# Side-chain swaps in a minibinder against a YgiT-type zinc finger protein

This site asks one small protein to handle several kinds of chemistry: an exposed strand edge with backbone hydrogen bonds to satisfy, a patch of basic side chains, and hydrophobic groups on its helices and C-terminal tail. The target is a YgiT-type zinc finger domain-containing protein from the Terrabacteria group, and the binder is a 93-residue minibinder.

Target sequence, possibly one domain of the protein: MFFRKCKKCGGKLVLVDANIEVDIGGKTQKVKNVPAKQCTECRNLVVNEYVIERIKQYARDYPADILDFAECENEEGVAASSIL

Starting binder: NSEAERRGMRIRFSKLRIIRLAGGALRVEINGRPLILYIDKNGRIMVRYRDKNGNERIISLEELMKRNPRYAVEMEDVEDELLEHYRRVKAAQ

Predicted structure:
């Protein structure tokens, strides 16, 4: 069994909750508590494309200087996500 | 989109358990919720789960990740394991 490796250095990736900035239409959106992976060797951060798309949706639906991804997921994910 | 500017990192412990099944499928447990992942006859990765009413449902892995982005990161690892397990099973036939 092999986990995905860092594309920059080949190092091991670990799951993290990260505070990141996302460019949305030329503006920088700060977002905290974002699920991501970080390389243990070079510290590169990898964020899944579906997470990025959901952040853009949340920025539209919950305008704020700093978005809390975990809180936005709780408000919509619990009500909308019957699977998990 | 620039991912280069980052602040604050906390390591997350995954509550993910993967059990290899016959035929190249996986049983996956996330937060105590069981899922069956398999590759259908068209080569698509499908997920069988039980909804809140107890009914079995089937959805593509892609749709599962779209609906549950907080778990999409874990599902990438599950996908990789599924493909490897499937390949090994098929190579043994």
């Amino acid at each position: 069994m092999f986990f995905r490796k860092c594309k920059k250095c080949g190092g091991k990736l670990v799951l993290v909750d990260a505070n990141i900035e996302v460019d949305i239409g030329g503006k920088t959106q700060k977002v905290k508590n974002v699920p991501a992976k970080q390389c243990t060797e070079c510290r590169n951060l990898v964020v899944n494309e579906y997470v990025i798309e959901r952040i853009k949706q949340y920025a539209r639906d919950y305008p704020a200087d700093i978005l809390d991804f975990a809180e936005c997921e709780n408000e919509e994910g619990v009500a909308a996500s019957s699977i998990l | 989109n620039s991912e280069a500017e980052r602040r604050g990192m906390r390591i997350r412990f995954s509550k993910l358990r993967i059990i290899r099944l016959a035929g190249g499928a996986l049983r996956v447990e996330i937060n105590g919720r069981p899922l069956i992942l398999y590759i259908d006859k068209n080569g698509r990765i499908m997920v069988r789960y039980r909804d809140k009413n107890g009914n079995e449902r089937i959805i593509s892995l892609e749709e599962l990740m779209k609906r549950n982005p907080r778990y999409a990161v874990e599902m990438e690892d599950v996908e990789d394991e599924l493909l490897e397990h499937y390949r090994r099973v098929k190579a043994a036939q």

All structures and binding outcomes here are computed predictions, not measurements. Each round makes one swap in the template, the best design up to that point.

## Round 1: K66R

K66R moves predicted binding in neither direction, so the template keeps lysine. At this helix 2 position, both residues lie against target Y50 and hydrogen-bond through their backbone to target R54. One long, basic side chain appears to stand in for the other.

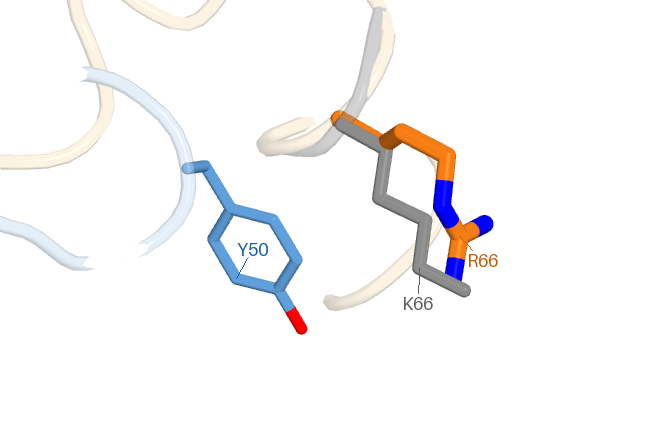
K66R beside target Y50, with the old side chain in gray, the new one in orange and the target in blue. Each close-up shows one of several predicted models, with close polar atoms joined by dashes; the discussion ignores those that don't recur across predictions.

## Round 2: P69L

Versus the template, P69L is predicted to be the weaker binder and is dropped. The loop proline nestles against target V51, R54, F69 and E73, whereas the leucine variant cannot be placed reliably on the target. Proline's compact ring may both fit this surface and hold the loop in shape.

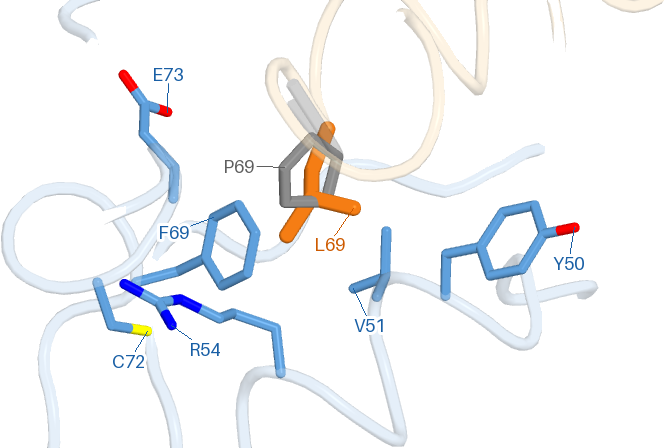
P69L among target Y50, V51, R54, F69, C72 and E73.

## Round 3: E81K

E81K against the template is a tie in predicted binding, and glutamate stays. In helix 3, glutamate rests on target M1, while lysine only grazes target F3. Binder P69 also loses contact with target E73. Tolerance of the reversal suggests that charge matters little here.

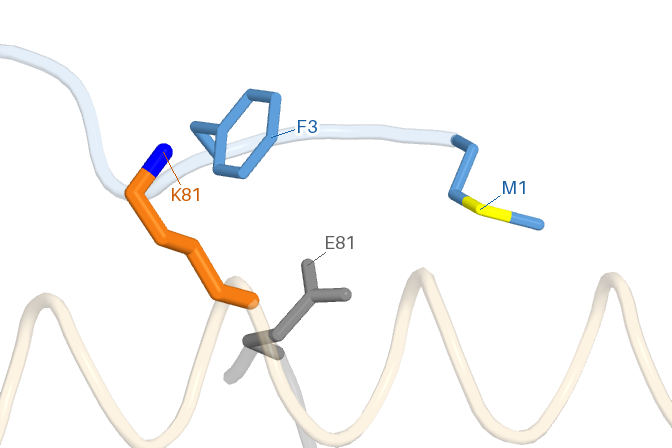
E81K near target M1 and F3.

## Round 4: M75L

M75L moves predicted binding upward and enters the template. Neither side chain at this helix 3 position touches the target consistently, but contacts change elsewhere. Binder R70 gains a salt bridge to target D17 and packing with target P35, and the backbone of binder R67 hydrogen-bonds to target R54. Meanwhile, binder R33, I59 and N68 give up contacts with the target's tail. Leucine may act indirectly, by altering how the helix sits within the binder.

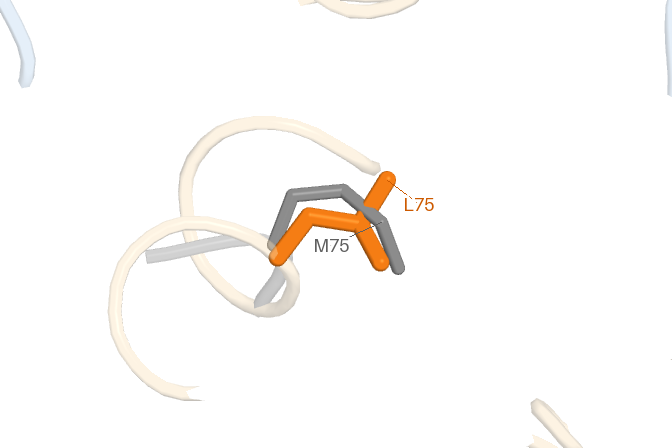
M75L, with no target residue close enough to draw.

## Round 5: P34T

Versus the template, P34T is predicted to be the stronger binder and is carried forward. This strand 4 position has no lasting target contact before or after, though binder E81 gains a hydrogen bond to the backbone of target F2. Threonine suits strands and supplies the backbone NH that proline lacks, so a better-formed sheet is a plausible cause.

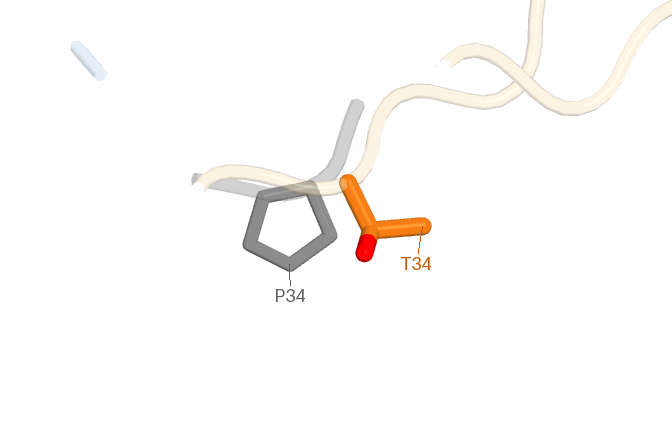
P34T, with no target residue near enough to show.

## Round 6: L64K

L64K against the template gives a large predicted advantage to the template, which keeps leucine. This helix 2 leucine packs against target L84, but lysine finds no steady partner and the binder shifts position. Binder Y49, R70 and A72 lose packing contacts, although binder E62 gains a hydrogen bond to target Y50. A charged group probably fits poorly beside the tail's hydrophobic side chains.

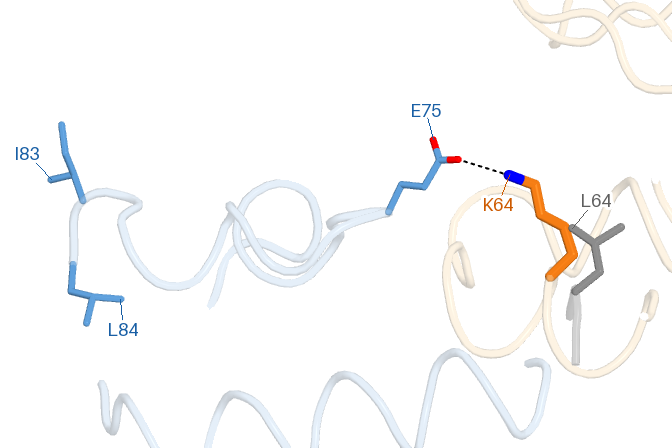
L64K with target E75, I83 and L84.

## Round 7: E74P

E74P sends predicted binding sharply downward and is set aside. Both residues touch target L15. Elsewhere, binder G8 loses its backbone hydrogen bond to target N19, binder R70 its salt bridge to target D17, and binder Y49 its contact with target L84, while binder N68 gains a hydrogen bond to the tail. Proline may distort the start of helix 3 and disturb the surrounding interface.

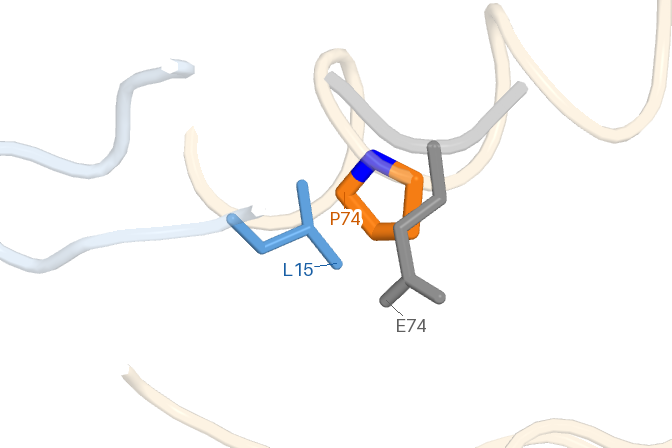
E74P beside target L15.

## Round 8: R12V

Versus the template, R12V is expected to bind about equally well, and arginine stays. Valine preserves this loop position's backbone hydrogen bond to target L15 and its packing along target L15, V16 and D17. The salt bridge to target D17 disappears, so it seems dispensable.

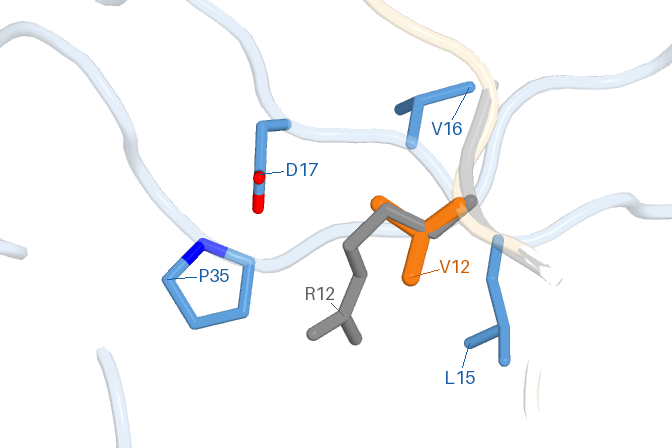
R12V with target L15, V16, D17 and P35.

## Round 9: Y71V

Y71V and the template tie in predicted binding, so tyrosine remains. Either loop residue reaches target L84, suggesting that an aromatic ring is unnecessary. Binder V73 and E76 pick up packing contacts while binder Y49 and E74 shed theirs.

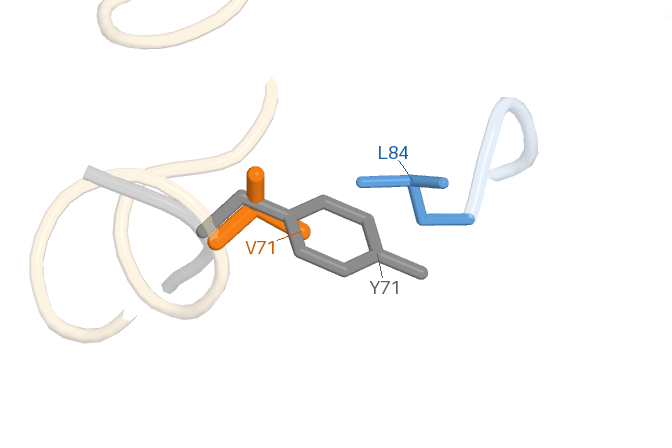
Y71V beside target L84.

## Round 10: V73A

V73A shifts predicted binding upward and joins the template. Early in helix 3, valine touches target P35 and K37. Alanine lets go of the proline but retains both packing and a backbone hydrogen bond with the lysine. Binder I30 and N68 gain contacts with target L84, while binder Y49, P69 and R70 lose some of their target contacts. The smaller, helix-favoring residue may let the binder settle more comfortably.

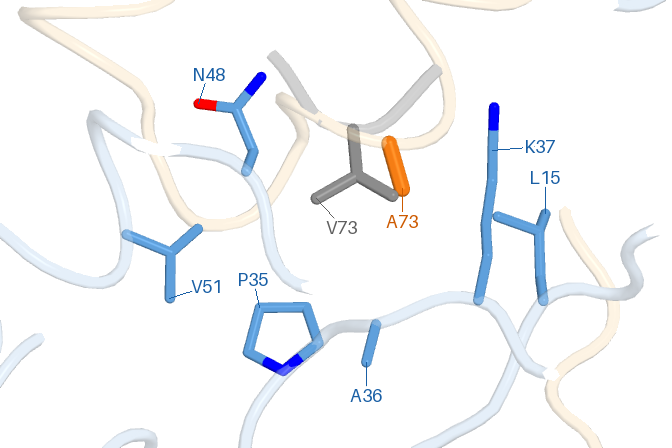
V73A among target L15, P35, A36, K37, N48 and V51.

## Round 11: R67N

Versus the template, R67N is modelled as an equally good binder and is not adopted. Both side chains at the end of helix 2 merely brush the target around its R54 and S82, which probably leaves little to gain or lose.

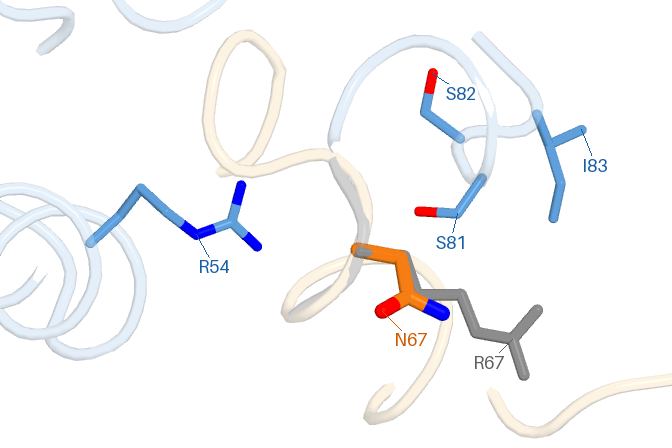
R67N near target R54, S81, S82 and I83.

## Round 12: I18V

I18V against the template leaves the predicted advantage with the template, so isoleucine stays. Both strand 2 residues contact target M1. With valine, binder L16 also reaches that methionine, binder E76 switches its salt bridge from target K37 to R4, and binder D80 loses a hydrogen bond to the target R4 backbone. Removing a carbon may loosen the packing that positions these acids.

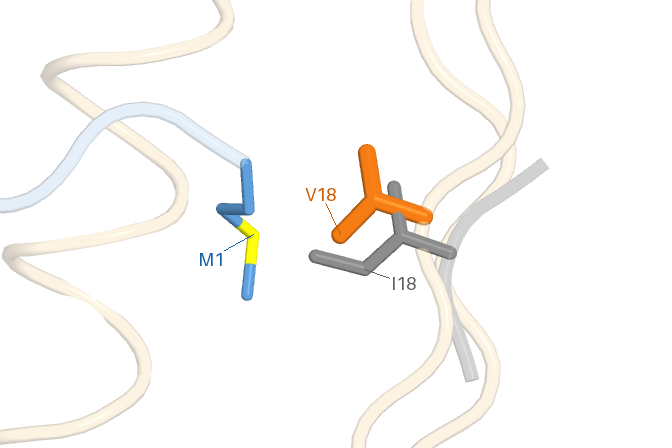
I18V beside target M1.

## Round 13: E76Y

E76Y drives predicted binding far downward and is dropped. This helix 3 glutamate forms a salt bridge with target K37, hydrogen-bonds to target N48, and holds target R4 through packing and a backbone hydrogen bond. The tyrosine variant yields no dependable bound arrangement. A bulky, neutral ring probably cannot replace the carboxylate in this polar network.

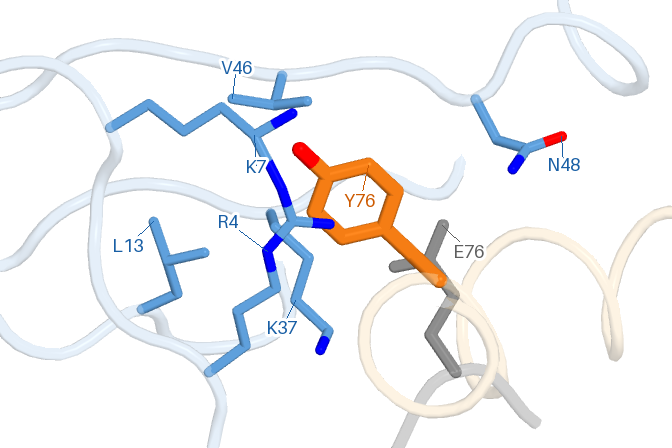
E76Y among target R4, K7, L13, K37, V46 and N48.

## Round 14: I59E

Versus the template, I59E is predicted to bind more weakly and is not kept. The strand 6 isoleucine only skims target I83, and glutamate makes no persistent contact. Binder L35 and L64 both come away from target L84, despite new contacts from binder K52, P69 and E76. The charge may disrupt the hydrophobic cluster that receives the tail.

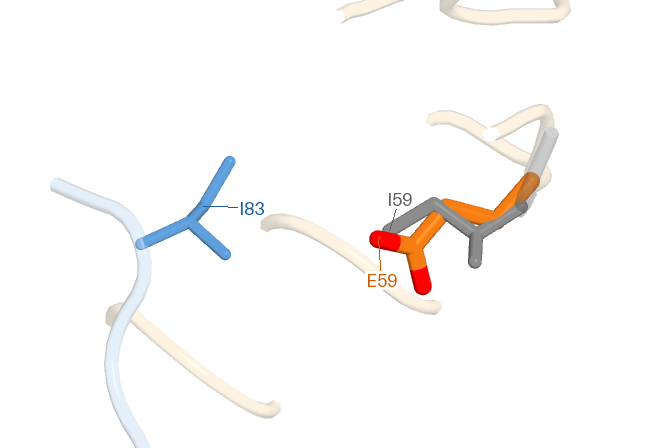
I59E near target I83.

## Round 15: E79D

E79D against the template is a predicted win for the template, which retains glutamate. Either acid in helix 3 forms a salt bridge with target R4, so that contact does not explain the result. Aspartate's shorter reach may force adjustments: binder R12, E76 and D80 lose packing with target D17, R4 and F3, respectively.

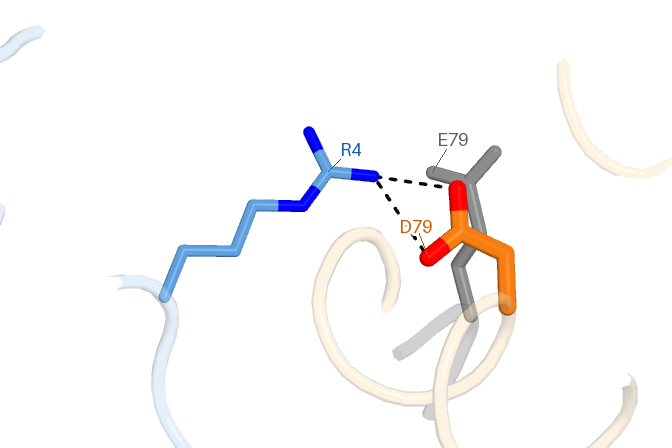
E79D beside target R4.

## Round 16: K66R

K66R, now on the updated template, leaves predicted binding level, and lysine stays. As before, arginine reproduces the packing against target Y50 and the backbone hydrogen bond to target R54.

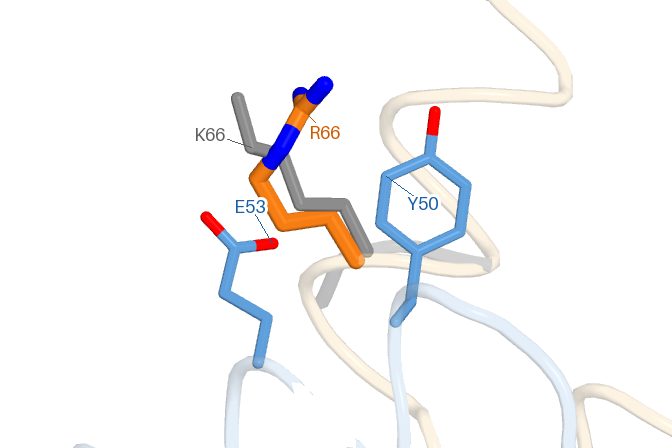
K66R with target Y50 and E53.

## Round 17: E84M

Versus the template, E84M is expected to be about as good a binder and is not adopted. Glutamate, farther along helix 3, leans on target F2, and methionine reaches target M1 as well. Extra contact with a possibly mobile chain end may be worth little.

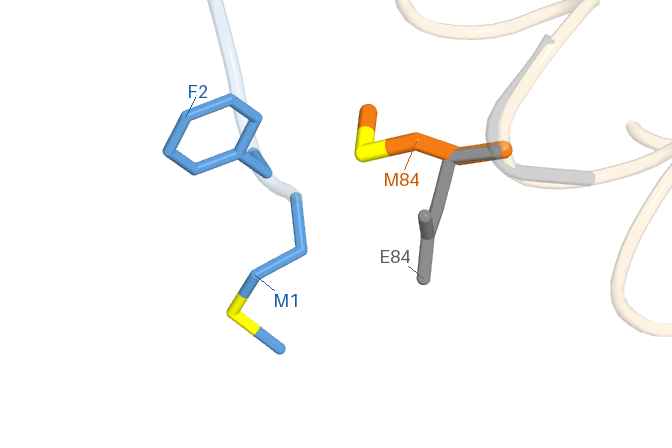
E84M with target M1 and F2.

## The resulting design

The best design is P34T/V73A/M75L, which is predicted to bind far better than the start and has a confidently modelled interface.

Final binder: NSEAERRGMRIRFSKLRIIRLAGGALRVEINGRTLILYIDKNGRIMVRYRDKNGNERIISLEELMKRNPRYAAELEDVEDELLEHYRRVKAAQ

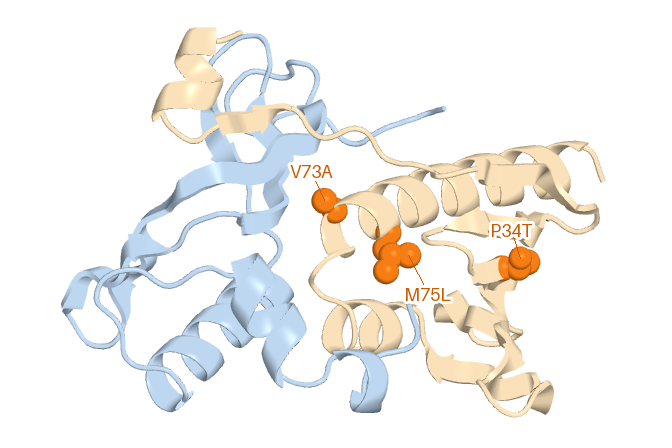
The whole final complex, with the target in pale blue, the binder in pale orange and the P34T/V73A/M75L side chains as orange spheres.

## What this target wants from a binder

The predictions favor an acidic face on helix 3, where binder E76, D77, E79 and D80 meet target R4 and K37. Glutamate is preferred over tyrosine at 76 and over the shorter aspartate at 79. They also favor a hydrophobic seat for target I83 and L84, built from binder I30, L35, Y49 and L64, and a proline at binder position 69 against the target's helices.

Binder G8, R10 and R12 pair with the target's strand edge through their backbones, and valine serves as well as arginine at 12. Binder positions 66, 67, 71, 81 and 84 also tolerate the swaps tried.

To support these contacts, the predictions prefer a binder with a small alanine at 73, leucine at 75, strand-friendly threonine at 34 and isoleucine at 18. They argue against proline at 74 in the helix, and against charge at 59 or 64, near the target's hydrophobic tail.